The target is a bacterial DNA alkylation repair protein, or possibly one domain of it: MAKTYYNLSKDDLGGLIKSRFNEERLLALVILINQYQKASDNDKKFFYEFYIDNIKYVNNWNLVDASAHYIIGAYLWDKDKEYLFKLAKSENLWERRIAMVATWYFIRKNELNLTFKIAQLLLNDKHDLIHKAVGWMLCEAGKKDEKQLIDFLNQHISQMPRTTLRYAIERFPKETRRHYILKN

The starting design is a 67-residue minibinder: SEEAVKRYVRELFKIMGDIAEEAKHDPEMLREQVEELIKVVRLLTAESPELRKLGREQERKLREIVQ

A model of the two together, with the target as the first chain:
């Protein structure tokens, strides 16, 4: 457990992120996010690299969902996105989920193109937790621009996993949801 | 410090608020996330009676989410 209620050294945080207990890894991520957000632009790189160096310990959906947009999305906002596409193609389930959820940072800033590109890459994924993450981010994108969501649905409806579709259209009127379900 | 713990607790609730929409699509994921957050609150607030009181209040709020 973190022995201090404040800034941990790199070595202390490194131990916490590697814990066999999921809640200790989650605590490490909460601390990391707080330190990242307080950091200067130069120091943000250090915390981003800490996340990347320890990405194998971000190995549960709740850890991904708590952190991916706050660290990966935020850092890469104004930088090259190639690393996100690499994560999206990973053999590691959690890295693929990180890629999808990281785009939530972009959605919140009204930039939707990356979300749709990553979602398209992941449409054929076989894992239920990827189906859910894709559907969730599509729903979030639709809150910002419903027309782009509708265009994406019309283009991909036959390929889309049922769970992904259900999540993506949650906010549509019942009749509209029925329309898409029948086409799937 | 106690102030640092309060900051981390606020960050926890911000994180919970951020993912609440996903969790409502899947009640079991919501329950699992709430249980993990309760464990983190307990870790953060273990060191003093004042912090433990704060922790119990936050735990009560988290459990109400899954009611």
């Amino acid at each position: 457990m973190a022995k201090t209620y404040y800034n941990l050294s790199k070595d202390d945080l490194g131990g916490l992120i590697k814990s066999r207990f999921n809640e200790e890894r989650l605590l490490a991520l909460v601390i990391l996010i707080n330190q990242y957000q307080k950091a200067s632009d130069n120091d943000k790189k250090f915390f981003y690299e800490f996340y990347i160096d320890n990405i194998k310990y971000v190995n549960n959906w709740n850890l991904v969902d708590a952190s991916a947009h706050y660290i990966i999305g935020a850092y890469l906002w104004d930088k090259d996105k190639e690393y996100l596409f690499k994560l999206a193609k990973s053999e590691n389930l959690w890295e693929r989920r990180i890629a999808m959820v990281a785009t939530w940072y972009f959605i919140r800033k009204n930039e939707l193109n990356l979300t749709f590109k990553i979602a398209q890459l992941l449409l054929n994924d076989k894992h239920d937790l990827i189906h859910k993450a894709v559907g969730w981010m599509l729903c979030e994108a639709g809150k910002k621009d419903e027309k782009q969501l509708i265009d994406f649905l019309n283009q991909h409806i036959s390929q889309m996993p049922r769970t992904t579709l259900r999540y993506a259209i949650e906010r549509f009127p019942k009749e509209t949801r029925r329309h898409y379900i029948l086409k799937n | 410090s106690e102030e640092a713990v309060k900051r981390y607790v606020r960050e926890l609730f911000k994180i919970m608020g951020d993912i609440a929409e996903e969790a409502k699509h899947d009640p079991e994921m919501l329950r699992e996330q709430v249980e993990e957050l309760i464990k983190v609150v307990r870790l953060l607030t273990a060191e003093s009676p004042e912090l433990r009181k704060l922790g119990r209040e936050q735990e009560r709020k988290l459990r109400e989410i899954v009611q």

The site is mostly helical. It runs from a largely nonpolar patch (target Tyr6, Leu26, Leu27, Val30 and Ile31) to a region mixing aromatic and charged side chains (target Trp61, Asp65, Tyr70, Trp104, Arg108, Trp136 and Tyr167). The binder meets it with its first two helices and their connecting loop.

Every structure and outcome here is a computational prediction, and none comes from an assay. All substitutions are in the binder, and each mutant is built on the running best, initially the starting design.

## Mutant 1

Changing lysine 14 to leucine and valine 40 to histidine makes predicted binding much weaker. Originally, Lys14 in helix 1 rests against target Tyr70, and Val40 in helix 2 against target Glu23, Leu26 and Leu27. A bulky, polar ring may fit poorly there, but the mutant cannot be placed reliably, so its contacts offer no explanation.

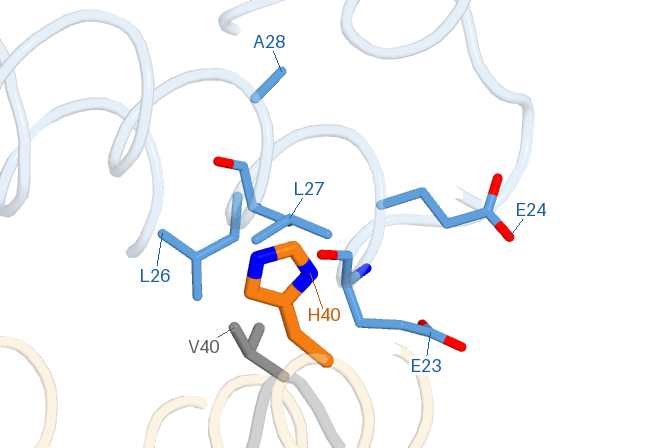
Valine 40 to histidine, overlaid on the earlier pose near target Glu23, Leu26 and Leu27, with the old side chain gray, the new one orange and target residues blue. Only one of the repeated predictions is pictured each time, with dashes for its possible hydrogen bonds; a bond that most other predictions lack is treated as absent in the text.

## Mutant 2

Changing valine 5 to isoleucine, histidine 25 to leucine and aspartate 26 to isoleucine likely makes a far looser binder in the model. Ile5 reaches target Tyr6. In the loop, Leu25 trades target Tyr167 for Trp136 and Cys139, while Ile26 meets Tyr167 but gives up the salt bridge to target Lys132. Nonpolar contacts may be poor compensation for that charge pair.

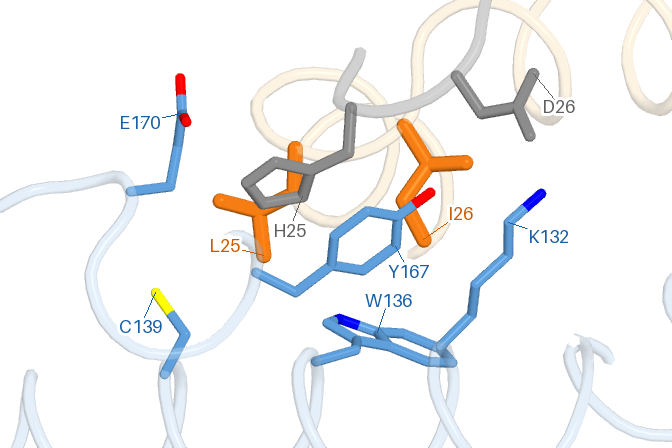
Histidine 25 to leucine and aspartate 26 to isoleucine, near target Lys132, Trp136 and Tyr167.

## Mutant 3

Carrying serine 1 to methionine, glutamate 21 to glutamine and methionine 29 to tyrosine, the binder is predicted to be weaker than the running best. Met1 settles against target Tyr6, and Tyr29 keeps target Trp61 while adding a hydrogen bond to Asp65. Neutral Gln21, however, loses the salt bridge to target Arg171, which may outweigh those gains.

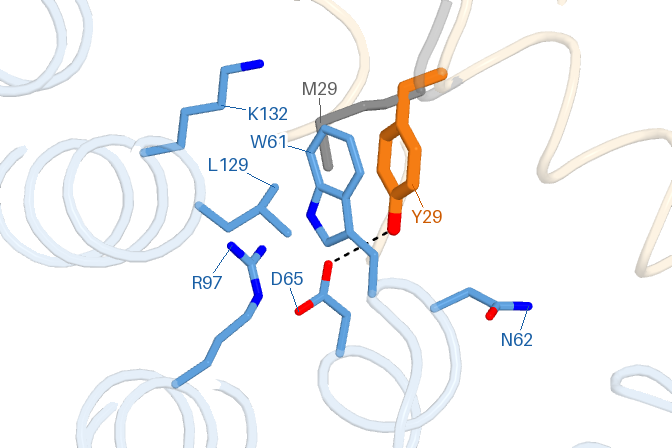
Methionine 29 to tyrosine, near target Trp61 and Asp65.

## Mutant 4

Changing lysine 14 to isoleucine, glutamate 21 to aspartate and glutamate 36 to arginine greatly weakens predicted binding. Ile14 only grazes target Tyr70. Asp21 pairs with target Lys143 instead of Arg171, but sits near the like-charged Glu140. Arg36 keeps a hydrogen bond to target Asn22 and removes a repulsion with Glu23, which looks helpful, so the cost may lie in the other two substitutions.

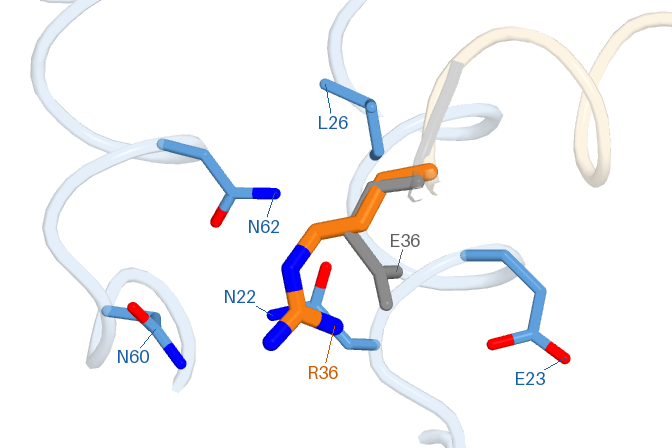
Glutamate 36 to arginine, near target Asn22, Glu23 and Asn62.

## Mutant 5

Changing glutamate 11 to aspartate, isoleucine 19 to serine and glutamate 36 to leucine makes predicted binding stronger. Asp11 leaves target Val30 to hydrogen-bond with Asn34, and Ser19 keeps target Asp65 while adding Trp136. In helix 2, Leu36 gives up a hydrogen bond but nestles among target Asn22, Glu23, Leu26 and Asn62. Replacing charge repulsion with packing plausibly helps, although no substitution is tested alone. All three carry forward.

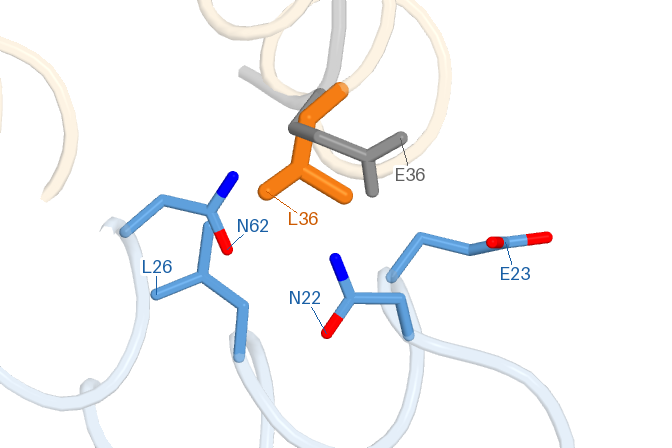
Glutamate 36 to leucine, among target Asn22, Glu23, Leu26 and Asn62.

## Mutant 6

Changing tyrosine 8 to phenylalanine, histidine 25 to arginine and glutamine 33 to methionine likely makes a tighter binder in the model. Without the hydroxyl, Phe8 leaves target Asn34 and lies among Ala2, Tyr6, Leu27, Val30 and Ile31, a setting suited to a nonpolar ring. Arg25 turns a hydrogen bond with target Glu170 into a salt bridge, and Met33 stays against target Trp61. Any of these could contribute, and all enter the running best.

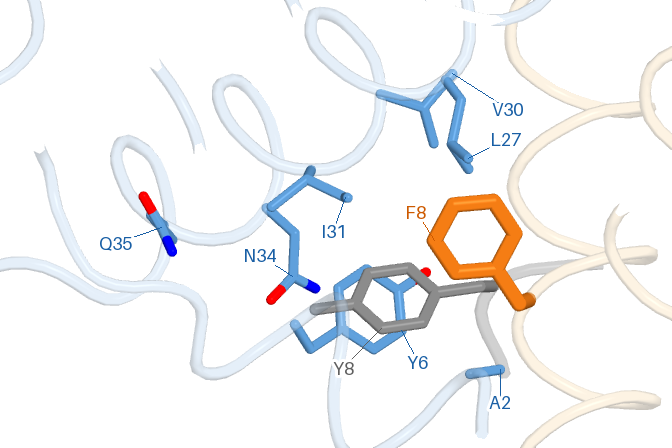
Tyrosine 8 to phenylalanine, near target Tyr6, Leu27, Val30 and Ile31.

## Mutant 7

Carrying phenylalanine 8 to leucine, valine 40 to aspartate and leucine 43 to isoleucine, the binder is predicted to be about as strong as the running best. Leu8 keeps target Tyr6 and Val30 but loses Ile31. Asp40 trades target Leu26 for Leu27, and Ile43 moves from target Glu23 to Leu27. The contacts do not explain why an acid beside target Glu23 is tolerated. These substitutions are not kept.

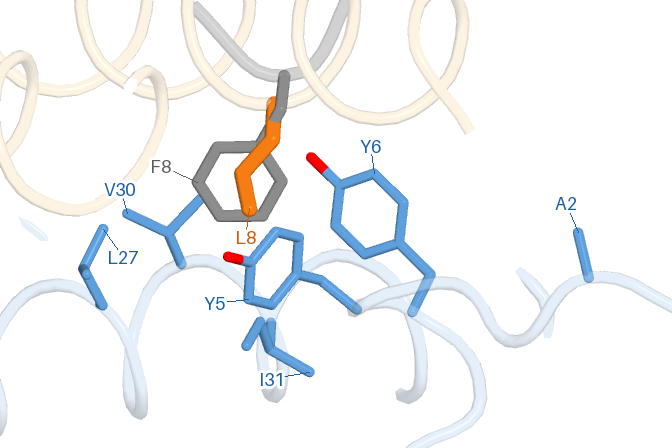
Phenylalanine 8 to leucine, near target Tyr5, Tyr6 and Val30.

## Mutant 8

Changing aspartate 11 to glutamate, arginine 25 to phenylalanine and aspartate 26 to alanine sharply weakens predicted binding. The longer Glu11 loses a hydrogen bond to target Tyr6. Phe25 still touches target Tyr167 and Glu170, but the loop's salt bridges to Glu170 and Lys132 both disappear. As in mutant 2, a nonpolar loop seems ill suited to these charged neighbors.

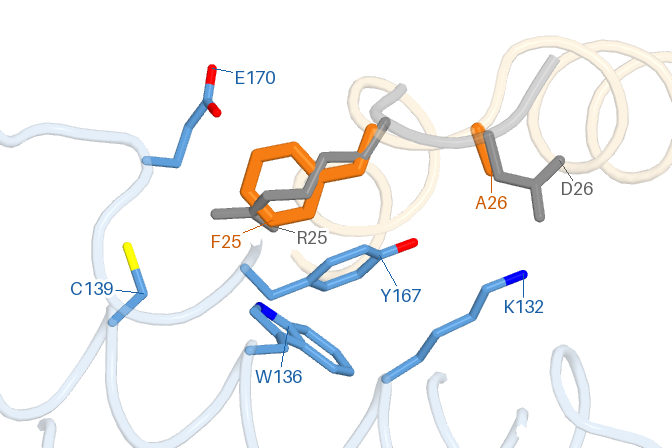
Arginine 25 to phenylalanine and aspartate 26 to alanine, near target Lys132, Tyr167 and Glu170.

## Mutant 9

Changing leucine 12 to asparagine and arginine 25 to histidine makes predicted binding much weaker. Asn12 loses hold of target Leu26, and His25 exchanges the salt bridge to target Glu170 for contacts with Trp136 and Cys139. The binder repositions, pulling its Phe8 away from target Tyr6 and Ile31. A polar amide facing the nonpolar patch is a plausible cause.

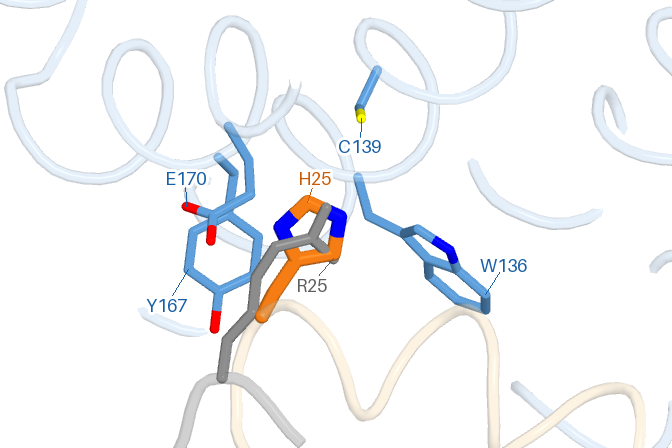
Arginine 25 to histidine, near target Trp136, Cys139, Tyr167 and Glu170.

## Mutant 10

Changing serine 19 to isoleucine, arginine 25 to histidine and methionine 29 to lysine likely makes a looser binder in the model. Ile19 trades target Trp136 for Asp65, and His25 holds target Glu170 by a hydrogen bond instead of a salt bridge. Lys29 still lies against target Trp61 but brings positive charge near Arg97, a repulsion that may contribute.

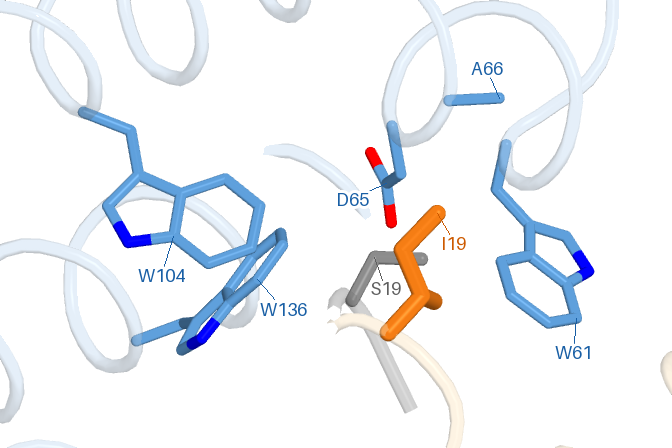
Serine 19 to isoleucine, near target Asp65, Trp104 and Trp136.

## Mutant 11

Carrying aspartate 11 to asparagine and methionine 16 to leucine, the binder is predicted to be weaker than the running best. Asn11 hydrogen-bonds to target Asn34 instead of Tyr6, while Leu16 keeps methionine's partners, target Leu26 and Ala66. Nearby, binder Asp18 loses its hydrogen bond to target Tyr70. These mild substitutions may unsettle helix 1, but the contacts do not single out either.

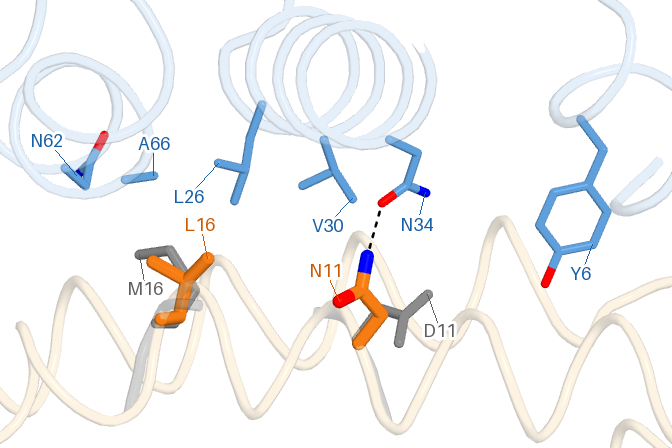
Methionine 16 to leucine and aspartate 11 to asparagine, near target Tyr6, Leu26, Asn34 and Ala66.

## Mutant 12

Changing valine 5 to alanine and arginine 25 to histidine improves predicted binding. Ala5 loses contact with target Ala2, and His25 leaves target Glu170 to lie against Trp136 and Tyr167. The binder settles differently: its Asp11 forms a salt bridge with target Lys38, and its Leu12 reaches target Val30 and Ile31. Histidine 25 also appears in two mutants predicted to be weaker, so the gain may depend on the smaller residue at position 5 allowing this fit. Both substitutions carry forward.

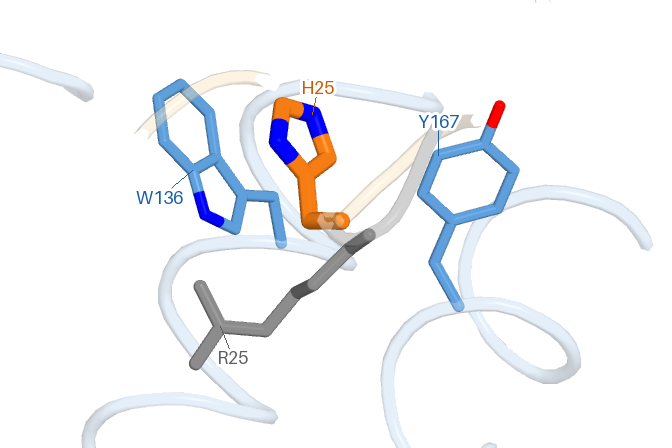
Arginine 25 to histidine near target Trp136 and Tyr167, with the old binder overlaid on the new pose.

## Mutant 13

Changing phenylalanine 8 to asparagine, leucine 12 to histidine and isoleucine 15 to tyrosine makes predicted binding much weaker. Asn8 and His12 both lose target Ile31, and Asn8 also loses Tyr5. Tyr15 keeps target Val30 and Ile33, reaches Tyr70 and hydrogen-bonds to the backbone of Ala66. That bond probably cannot repay making this nonpolar face of helix 1 more polar.

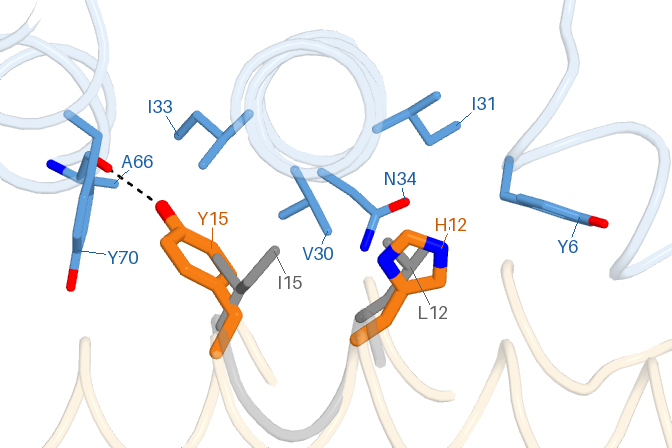
Isoleucine 15 to tyrosine and leucine 12 to histidine, near target Val30, Ile31, Ile33 and Ala66.

## Mutant 14

Changing leucine 43 to methionine and leucine 51 to alanine likely makes a far looser binder in the model. Met43 keeps target Glu24 and Leu27 and adds Glu23, but Ala51, in helix 3, no longer reaches target Ala2. The binder moves, losing its salt bridge to target Lys38 and the contacts of its Leu12 with target Val30 and Ile31. The larger Leu51 may help brace the previous arrangement.

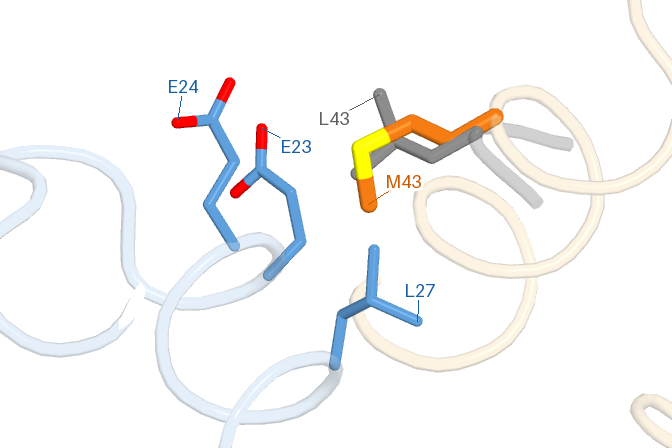
Leucine 43 to methionine, near target Glu23, Glu24 and Leu27.

## Mutant 15

Carrying glutamate 22 to alanine and glutamate 32 to alanine, the binder is predicted to be little different from the running best. Ala22 gives up hydrogen bonds to target His69 and Tyr70 and a salt bridge to Arg108, but touches Trp104 and Trp136. Ala32 stays against target Trp61. Binder Asp18 now hydrogen-bonds to target Tyr70, perhaps compensating: a well-connected side chain can still be replaceable. Neither substitution is kept.

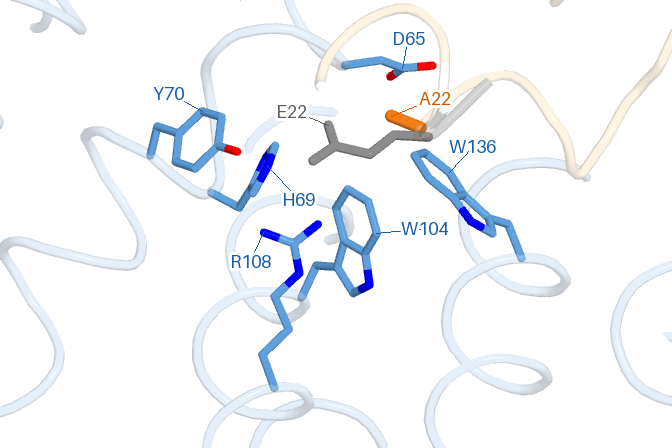
Glutamate 22 to alanine, near target His69, Tyr70, Trp104 and Arg108.

## Mutant 16

Changing alanine 5 to valine, aspartate 11 to glutamate and leucine 36 to glutamate greatly weakens predicted binding. All three restore starting residues. Val5 regains target Ala2, but Glu11 loses the salt bridge to target Lys38. Glu36 forms hydrogen bonds yet leaves target Leu26 and again puts negative charge beside Glu23. The binder also slips, drawing its Leu12 off target Val30 and Ile31, so the cost is probably shared.

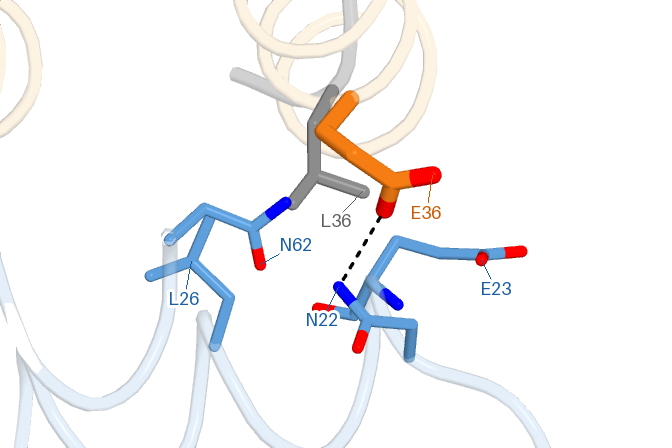
Leucine 36 to glutamate, near target Asn22, Glu23 and Leu26.

## Mutant 17

Changing isoleucine 15 to phenylalanine, leucine 37 to glycine and lysine 39 to histidine makes predicted binding much weaker. Phe15 trades target Asn34 for Tyr70, and His39 stays beside target Glu23, though with little positive charge. Gly37 loses target Leu26, and glycine tends to destabilize helices. The binder changes position and loses its salt bridge to target Lys38, perhaps through a weakened helix 2 or an oversized residue 15.

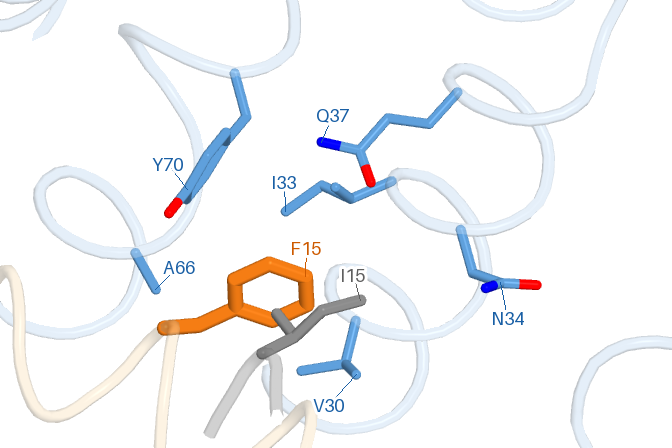
Isoleucine 15 to phenylalanine, near target Val30, Ile33 and Tyr70.

## Mutant 18

Changing leucine 44 to tyrosine and glutamate 47 to glutamine likely makes a far looser binder in the model. Tyr44 keeps target Tyr5, while Gln47, in the loop after helix 2, loses target Met1. Again the binder moves, giving up the salt bridge to target Lys38 and the hold of its Leu12 on target Val30 and Ile31. The larger ring may displace it, though the local contacts hardly explain so large a drop.

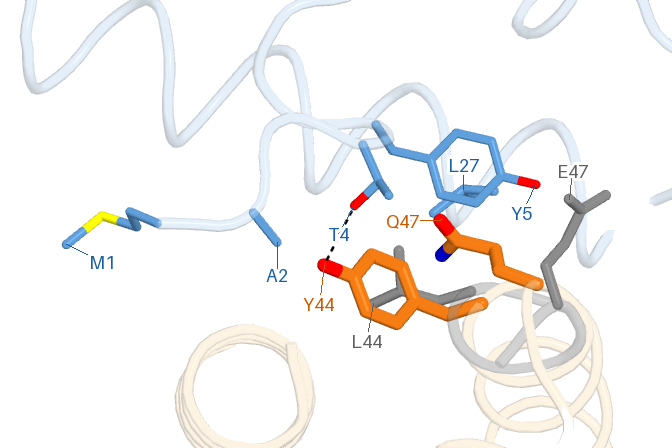
Leucine 44 to tyrosine and glutamate 47 to glutamine, near target Met1 and Tyr5.

## What this target wants

The best design overall is mutant 12: SEEAAKRFVRDLFKIMGDSAEEAKHDPEMLREMVELLIKVVRLLTAESPELRKLGREQERKLREIVQ

It differs from the start at Ala5, Phe8, Asp11, Ser19, Met33 and Leu36. Its predicted binding is much stronger than the starting design's, and its interface is modelled with confidence.

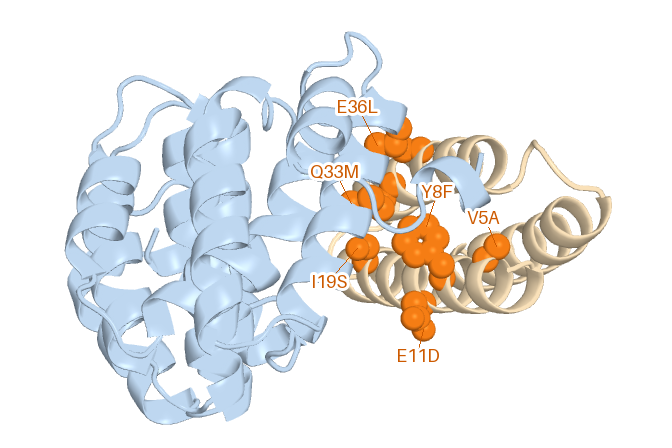
The final complex, with the target pale blue, the binder pale orange and side chains that differ from the start as orange spheres.

Because substitutions come in groups, preferences at single positions remain inferences. On helix 1, the predictions favor nonpolar residues at 8, 12 and 15, covering target Tyr6, Val30, Ile31 and Ile33: phenylalanine or perhaps leucine at 8, leucine at 12 and isoleucine at 15. They also favor a small residue at 5 and aspartate at 11, within reach of target Lys38.

On helix 2, they favor methionines at 29 and 33 against target Trp61, and leucines at 36 and 37 against target Leu26. Leu44 and Leu51 appear to support the fit at the target's N-terminus. In the first loop, they favor histidine or arginine at 25 beside aspartate at 26, near target Tyr167. Binder Glu22 and Glu32 seem replaceable.

The predictions argue against polar residues at 8 and 12, aromatic rings at 15, a nonpolar first loop, charge at 36 and glycine at 37. Across these mutants, they favor keeping the nonpolar patch well covered over adding a hydrogen bond at its expense.